# Fitting an antibody to a helical face of a DUF6894 protein

How does an antibody grip a surface where oily side chains lie among charged ones? Covering nonpolar groups is usually favorable, but covering a charge strips away its water and calls for a polar partner. The target, a DUF6894 domain-containing protein from an Alphaproteobacteria bacterium, poses this problem on a largely helical site.

Target sequence: MRLVTAHMPRYYFNLRGRDALLQDEHGIPLPDGESAWYQAVRSAREVIRADLQIGIGWDGQAIEIIDESGIRIDEVPLHEVAQVFL

Starting antibody Fv: VH: QVQLVQSGAEVKKPGASVKVSCKASGYTKNGLAMNWVRQAPGQGLEWMGWISTLNGRTNYAQKVQGRVTMTADTSTSTAYMDLRSLRSDDTAVYYCAREEFPDDEDSLATTFVWGQGTTVTVSS VL: DIVMTQTPLSLSVTPGQPASISCKSSQSLRENFGIIDLYWYLQKPGQPPQLLIYEVSNRDSGVPDRFSGSGSGTDFTLKISRVEAEDVGIYYCMQANYGILTFGQGTKVEIK

Folding the sequences together gives this model.
Amino acid sequence: MRLVTAHMPRYYFNLRGRDALLQDEHGIPLPDGESAWYQAVRSAREVIRADLQIGIGWDGQAIEIIDESGIRIDEVPLHEVAQVFL
Amino acid sequence: QVQLVQSGAEVKKPGASVKVSCKASGYTKNGLAMNWVRQAPGQGLEWMGWISTLNGRTNYAQKVQGRVTMTADTSTSTAYMDLRSLRSDDTAVYYCAREEFPDDEDSLATTFVWGQGTTVTVSS
Amino acid sequence: DIVMTQTPLSLSVTPGQPASISCKSSQSLRENFGIIDLYWYLQKPGQPPQLLIYEVSNRDSGVPDRFSGSGSGTDFTLKISRVEAEDVGIYYCMQANYGILTFGQGTKVEIK
């Protein structure tokens, strides 16, 4: 029963917004930290596209990647993703 | 829209290396990553890894970890996949597949643009 | 790791008859902002894969409405309501929900 013992670590994707931090309380099981970073880039694109504010400037805003130990292991700045998609 | 053109077919001996190029042309600002996918004769599609268009970060499939290097040259809009220590079971068609956000502001899904494929044959 | 399992692996269909292909993931595909990154491709001989369905059920531009996709969680289905000669090839499901690409094994569809 090899598959019964295998699991993917869970990663959490907090949105550090302009005025608040929105915490991801559920997380996603992913193979590794690079997969988490890539998923965060995809999530950042959705945040940018869903933003109802017509303001420009995602400076300081990011998706923070938290591992299952609660450690922030990486982040994806929204302005970097916006440059690629605008 | 983006178009991907890959380098030509290669014939290699076991133990050699191959470097496949994938040149992006057209509108290229919507890319997330260049993925590399291969297909052995009569077999399915196998993901090999990606290189990010944002900062050149890479993620390699475990099966090829240690033998593959993916790079990109932003000045020429060209990505490369270098596979070393070739074996006969590396014989395959190698595809680049670039993940793109669509230009349509109403669409939330990404799409993938595929290169035409590069046949690599590894035989003694 | 995430595994995508297609059934059947081979399908012979009389022209005009329906076909159905199942794709099961080893992990639930979680919605991200209401999106499940599940794709269906058709690959004809000597060609790269061609997109048919994205986001489980959305047809790509120019894809005939006889193709439909459905599913959630771990279970996804591609249906062809009336198979035509041009539909022959190998069909793949693909997930992009977990920061990597994973393909099903492929389903070869032939006309008998």

HC and LC mark the antibody's heavy and light chains, and residues are numbered sequentially along each chain. Every structure and binding outcome here is a computational prediction, not an observation. Each mutant is built on and compared with the incumbent, the best design so far.

## 1. HC K29W

Problem: What happens when HC K29W puts a bulky ring into CDR-H1?

Solution: The change is predicted to weaken binding greatly. HC Lys29 only grazes target Val84, Phe85 and Leu86, yet with tryptophan the antibody cannot be placed reliably. Such slight contacts do not explain the loss, though a rigid ring may not fit where flexible lysine does.

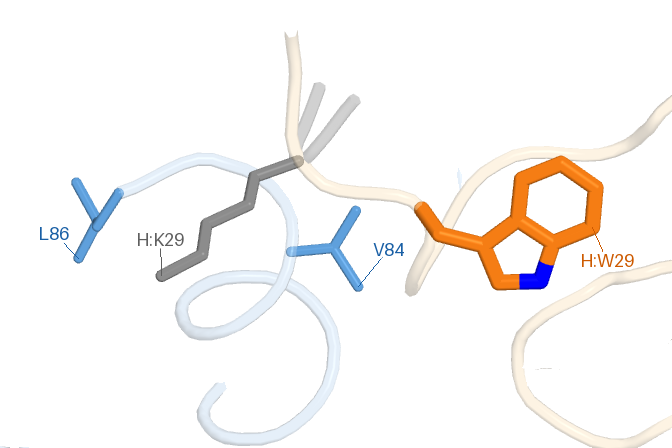
HC K29W overlaid on the earlier pose, with the old side chain gray, the new one orange, and target Val84 and Leu86 blue. Here and below, any dashes link polar atoms that lie close in one sampled model; a bond that most other predictions lack is treated as absent in the text.

## 2. LC Y98E

Problem: How does LC Y98E, an acid in place of an aromatic in CDR-L3, fare?

Solution: It comes out far behind in the prediction. LC Tyr98 rests against target Met8, Ile28, Pro29 and Leu30, whereas the mutant has no dependable pose. A carboxylate probably makes a poor cover for this nonpolar patch.

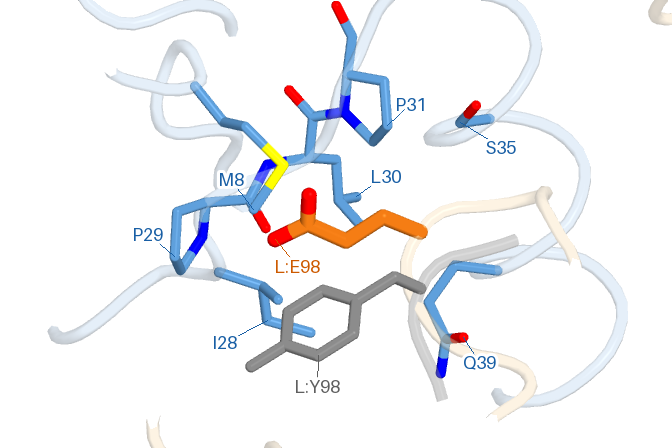
LC Y98E overlaid on the earlier pose, near target Met8, Ile28, Pro29 and Leu30.

## 3. HC R57H and HC T110W

Problem: What follows from pairing HC R57H in CDR-H2 with HC T110W in CDR-H3?

Solution: The mutant is a far poorer predicted binder. In the incumbent, HC Arg57 forms salt bridges with target Glu34 and Asp74 and leans on Trp37, while HC Thr110 hydrogen-bonds to target Arg42. The mutant's placement is uncertain. Short, mostly neutral histidine may fail to bridge the acids, or tryptophan may crowd its neighbors.

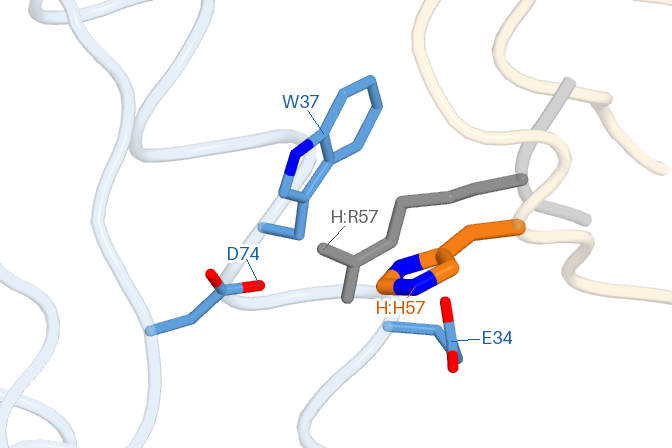
HC R57H with target Glu34, Trp37 and Asp74.

## 4. HC T110E and LC F33Q

Problem: What does added polarity do, through HC T110E in CDR-H3 and LC F33Q in CDR-L1?

Solution: Predicted binding is about level, so the incumbent stays. HC Glu110 turns the hydrogen bond to target Arg42 into a salt bridge. However, LC Phe33 covers target Ser43, Glu46 and Val47, and glutamine keeps only Glu46. LC Arg30 also loses its hydrogen bond to the target Gly27 backbone. Gain and loss may cancel.

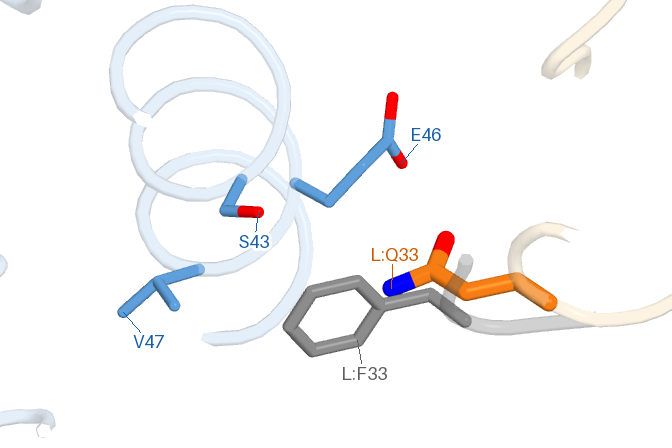
LC F33Q with target Ser43, Glu46 and Val47.

## 5. HC R57W and HC E105D

Problem: How do HC R57W in CDR-H2 and HC E105D in CDR-H3 fare together?

Solution: They are predicted to weaken binding sharply, and no trustworthy pose emerges. Tryptophan cannot reproduce arginine's salt bridges to target Glu34 and Asp74. HC Glu105 bonds to target Arg49 through its backbone, which aspartate could also do, so suspicion falls on HC position 57, although that change is not isolated.

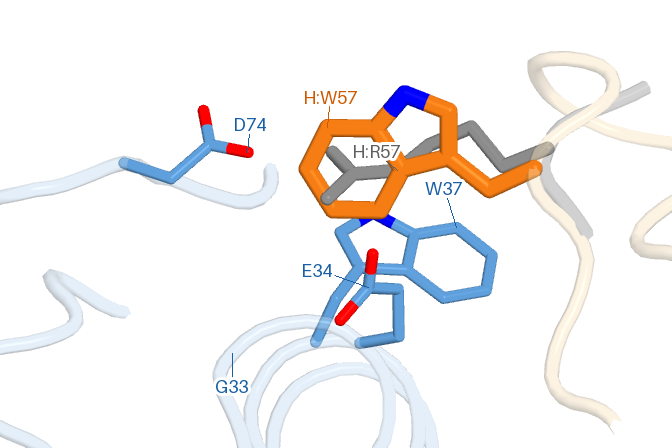
HC R57W with target Gly33, Glu34, Trp37 and Asp74.

## 6. HC W50F

Problem: What is the effect of HC W50F, a smaller aromatic in CDR-H2?

Solution: The mutant falls far behind in the prediction. HC Trp50 lies against target Glu34, Trp37 and Tyr38; with phenylalanine, the complex is poorly defined. The broad indole may be needed to span this surface.

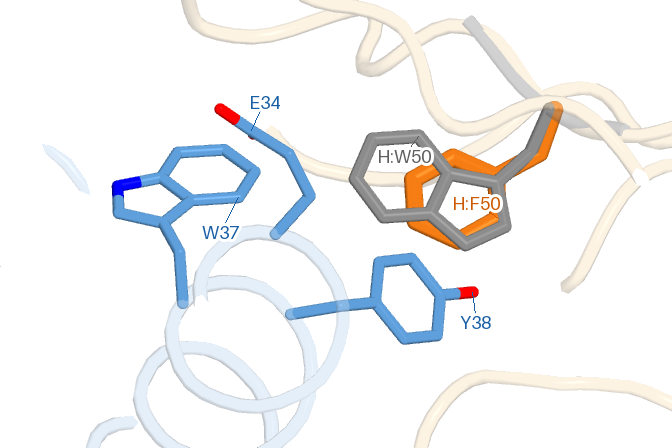
HC W50F overlaid on the earlier pose, beside target Glu34, Trp37 and Tyr38.

## 7. LC A96N

Problem: What happens when LC A96N adds an amide to CDR-L3?

Solution: The change is predicted to strengthen binding, and this mutant becomes the incumbent. Alanine only brushes target Gln39 and Arg42, whereas asparagine hydrogen-bonds to Tyr38.

The pose also shifts. Target Arg42 gains a bond from the HC Leu108 backbone and packing from HC Thr110, and LC Asn32 bonds to target Gln39. Meanwhile HC Ala33 leaves target Tyr38, HC Arg57 loses its salt bridge to target Glu34, and HC Asn59 loses its bond to target Ser35. The benefit may reflect this whole rearrangement.

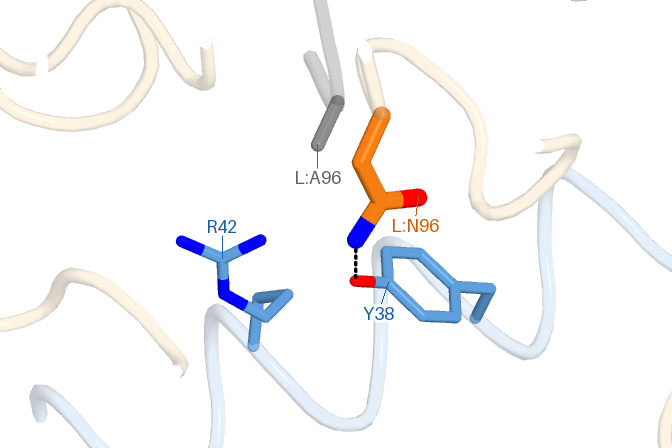
LC A96N with target Tyr38 and Arg42.

## 8. HC N30R

Problem: How does HC N30R, a positive charge in CDR-H1, compare?

Solution: Predicted binding scarcely moves, and the change is dropped. Asparagine skims target Arg45 and Val84, and arginine skims Val84 and Phe85. Neither seems to engage the target firmly.

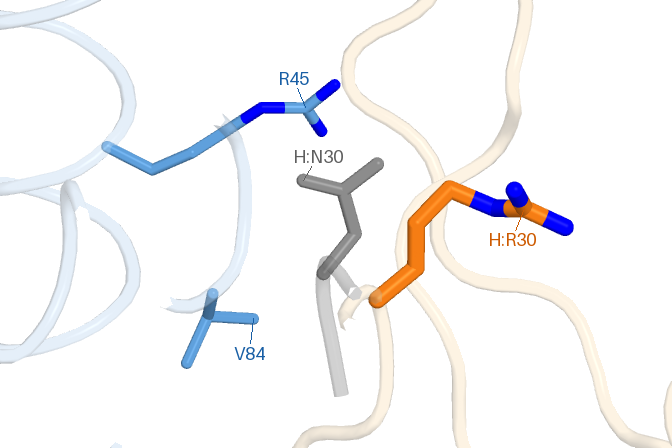
HC N30R with target Arg45 and Val84.

## 9. HC M34P

Problem: What does HC M34P, a proline in CDR-H1, do?

Solution: It makes a much poorer predicted binder. Neither residue steadily contacts the target, yet HC Phe101, Leu108 and Thr110 all lose interactions with target Arg42. Proline restricts the backbone and lacks an amide hydrogen, so it may disturb the structure supporting CDR-H3.

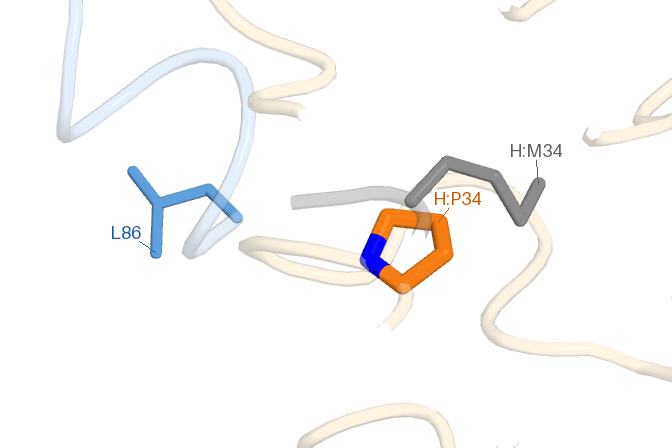
HC M34P with target Leu86.

## 10. HC S52A

Problem: What comes of removing a hydroxyl from CDR-H2 with HC S52A?

Solution: The mutant comes out ahead in the prediction and becomes the incumbent. Serine and alanine both sit against target Trp37, so the contacts alone do not explain the gain. A methyl group is plausibly cheaper than a hydroxyl to bury beside that ring.

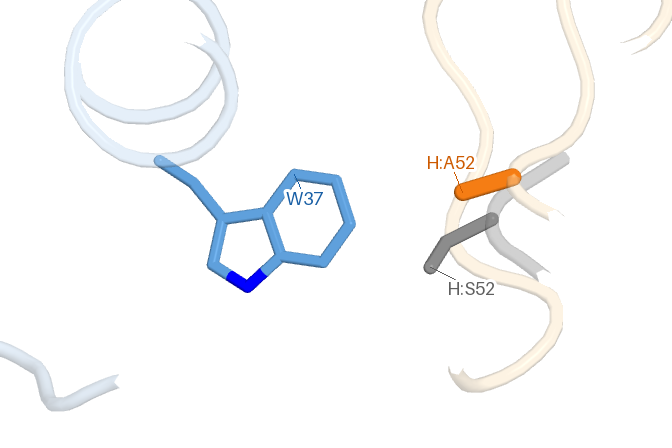
HC S52A with target Trp37.

## 11. LC I100L

Problem: What happens when LC I100L moves a side-chain branch in CDR-L3?

Solution: The prediction is roughly a tie, and the incumbent stays. Isoleucine lightly touches target Pro31 and Ser35, while leucine settles on Pro31. HC Leu32 gains contact with target Arg42, and HC Thr53 and Leu54 with target Phe85. Losing the bond from LC Asn96 to target Tyr38 may offset this packing.

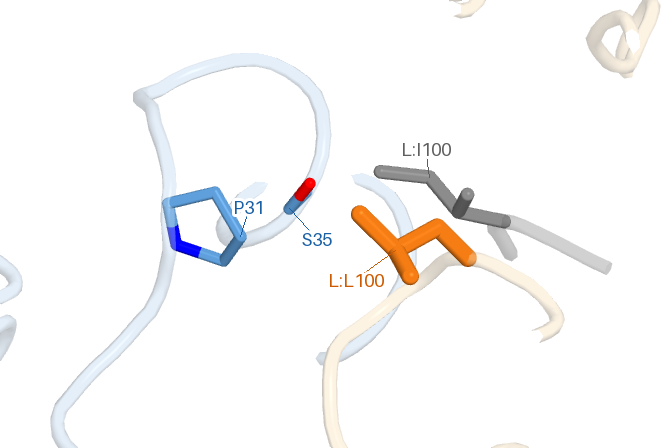
LC I100L with target Pro31 and Ser35.

## 12. HC R57V and LC F33W

Problem: How does HC R57V in CDR-H2 combine with LC F33W in CDR-L1?

Solution: The pair is predicted to weaken binding greatly. In the current incumbent, HC Arg57 touches target Trp37 and again bridges Glu34 as well as Asp74, while LC Phe33 covers target Arg42, Ser43 and Glu46. The mutant finds no convincing pose. Lost charge pairing would fit the earlier HC Arg57 replacements, but the larger LC ring could also be responsible.

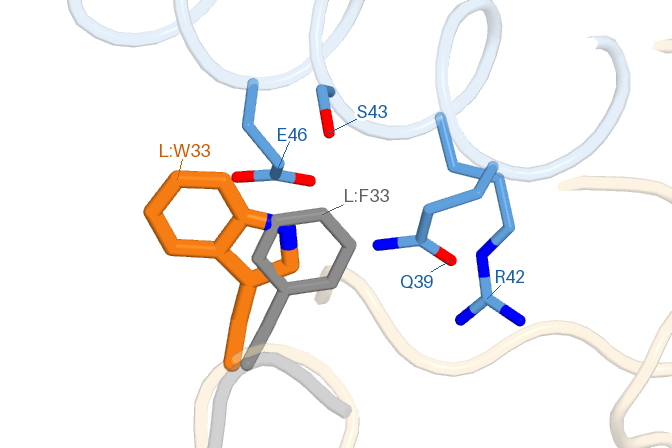
LC F33W overlaid on the earlier pose, near target Gln39, Arg42, Ser43 and Glu46.

## 13. HC F101N and HC P102I

Problem: What results from the neighboring CDR-H3 changes HC F101N and HC P102I?

Solution: The mutant is a poorer predicted binder. Asparagine hydrogen-bonds to target Arg45 but gives up phenylalanine's packing against Arg42, Arg45 and Phe85. Isoleucine loses proline's backbone bond to target Arg45, and HC Leu32 parts from target Val41. The new bond apparently cannot repay these losses.

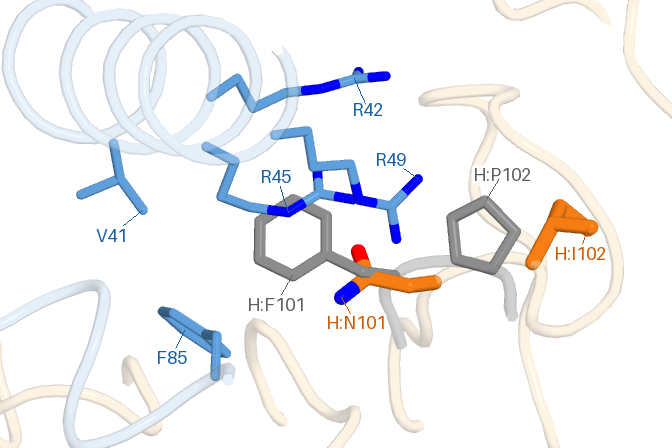
HC F101N and HC P102I with target Val41, Arg42, Arg45, Arg49 and Phe85.

## 14. HC N30G and HC A33F

Problem: What happens when HC N30G and HC A33F redistribute bulk within CDR-H1?

Solution: The mutant is a better predicted binder, and both changes enter the incumbent. HC Ala33 has no steady contact, but phenylalanine reaches target Trp37, Tyr38 and Val41. HC Asn30 rests on target Val84, whereas glycine merely grazes Val84 and Phe85. HC Leu32 trades target Tyr38 for Val84 and Phe85, and HC Leu108 loses its backbone bond to target Arg42. Filling nonpolar space is a likely benefit, though the contributions of the changes cannot be separated.

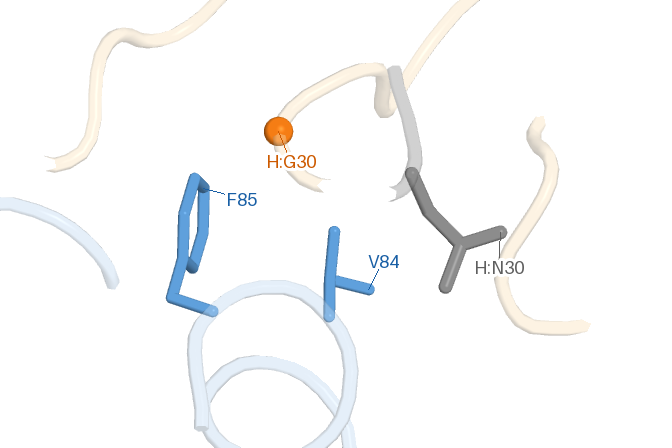
HC N30G near target Val84 and Phe85, with the old binder overlaid on the new pose.

## 15. HC W50T

Problem: How does HC W50T, a small polar residue in CDR-H2, fare?

Solution: It comes out far behind in the prediction. Tryptophan presses against target Trp37 and Tyr38, while threonine makes no lasting contact. HC Leu54 gains target Val84, but LC Arg30 loses its bond to target Gln39. As with phenylalanine, the replacement seems too small to stand in for the indole.

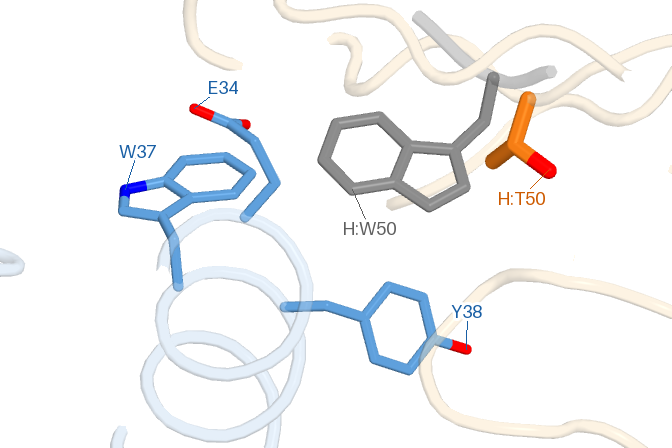
HC W50T with target Glu34, Trp37 and Tyr38.

## 16. LC N96D

Problem: What follows when LC N96D turns the CDR-L3 amide into an acid?

Solution: The change is predicted to weaken binding severely. Aspartate keeps the hydrogen bond to target Tyr38, packs against it and adds a salt bridge to Arg42, so the local contacts do not explain the result.

The pose shifts, however. HC Thr53, Leu54 and Glu99 gain contacts with target Leu86, Val84 and Arg45, respectively, while HC Lys29, Leu32 and Asn59 lose contacts with target Leu86, Phe85 and Glu34. Perhaps another acid is costly to bury where HC Glu99 and LC Asp37 already pair with target Arg42.

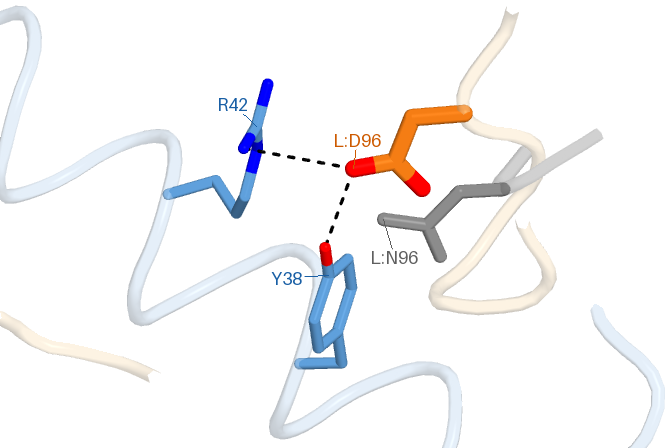
LC N96D with target Tyr38 and Arg42.

## 17. LC N32K and LC I35Q

Problem: What do LC N32K and LC I35Q do together in CDR-L1?

Solution: Predicted binding is about unchanged, and neither is kept. Lysine gives up asparagine's hydrogen bond to target Gln39 and sits near the like charge of Arg42. Glutamine loses isoleucine's faint touch on target Arg42. HC Leu54 also leaves target Glu80, and LC Phe33 leaves target Ser43. These apparent losses do not account for the level result.

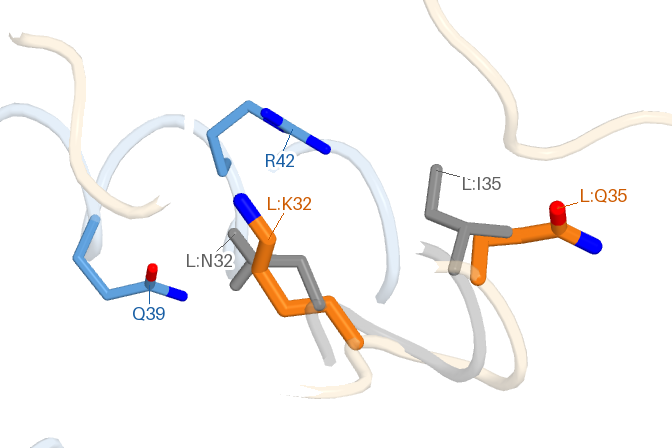
LC N32K and LC I35Q with target Gln39 and Arg42.

## 18. HC L32M and HC F101W

Problem: How do HC L32M in CDR-H1 and HC F101W in CDR-H3 compare with the incumbent?

Solution: They come out about even in the prediction, so the incumbent stays. Methionine keeps target Val41 and Val84 but loses Phe85. Tryptophan keeps target Arg45 and Phe85 and exchanges Arg42 for Val41 and Val81. CDR-H3 gains hydrogen bonds to target Arg45, and a backbone bond to target Arg49 passes from HC Glu105 to HC Asp104, while HC Leu54 leaves target Trp37 and Val81. The exchanges appear to balance.

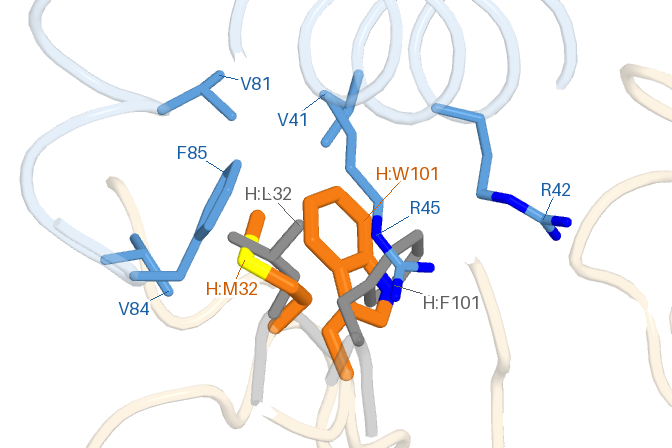
HC F101W and HC L32M with target Val41, Arg42, Arg45, Val81, Val84 and Phe85.

## The resulting design

The best design carries LC A96N, HC S52A, HC N30G and HC A33F. It is a far better predicted binder than the start, with a confidently modelled interface.

Final sequence: VH: QVQLVQSGAEVKKPGASVKVSCKASGYTKGGLFMNWVRQAPGQGLEWMGWIATLNGRTNYAQKVQGRVTMTADTSTSTAYMDLRSLRSDDTAVYYCAREEFPDDEDSLATTFVWGQGTTVTVSS VL: DIVMTQTPLSLSVTPGQPASISCKSSQSLRENFGIIDLYWYLQKPGQPPQLLIYEVSNRDSGVPDRFSGSGSGTDFTLKISRVEAEDVGIYYCMQNNYGILTFGQGTKVEIK

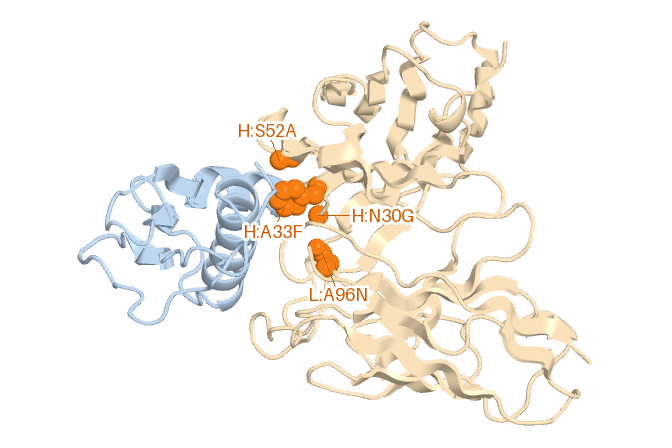
The whole final complex, with the target pale blue, the binder pale orange and side chains that differ from the start as orange spheres.

## What this target wants from a binder

The predictions favor close nonpolar packing around target Trp37, Tyr38 and Val41, supplied by large HC Trp50, small HC Ala52 and aromatic HC Phe33, the last introduced together with HC Gly30. They also favor an aromatic at HC position 101 against target Arg45 and Phe85, and LC Tyr98 over the target loop around Leu30.

Around this core, the favored design gives polar groups suitable partners. HC Arg57 meets target Glu34 and Asp74, HC Glu99 and LC Asp37 meet target Arg42, and neutral LC Asn96 bonds to target Tyr38. The CDR-H3 backbone bonds to target Arg45 and Arg49.

The predictions disfavor shrinking HC Trp50, acids at LC positions 96 and 98, tryptophan at HC position 29 and proline at HC position 34. Replacing HC Arg57 also looks risky, although it is never changed alone. An added salt bridge does not guarantee stronger predicted binding, so judge each change by its effect on the whole interface.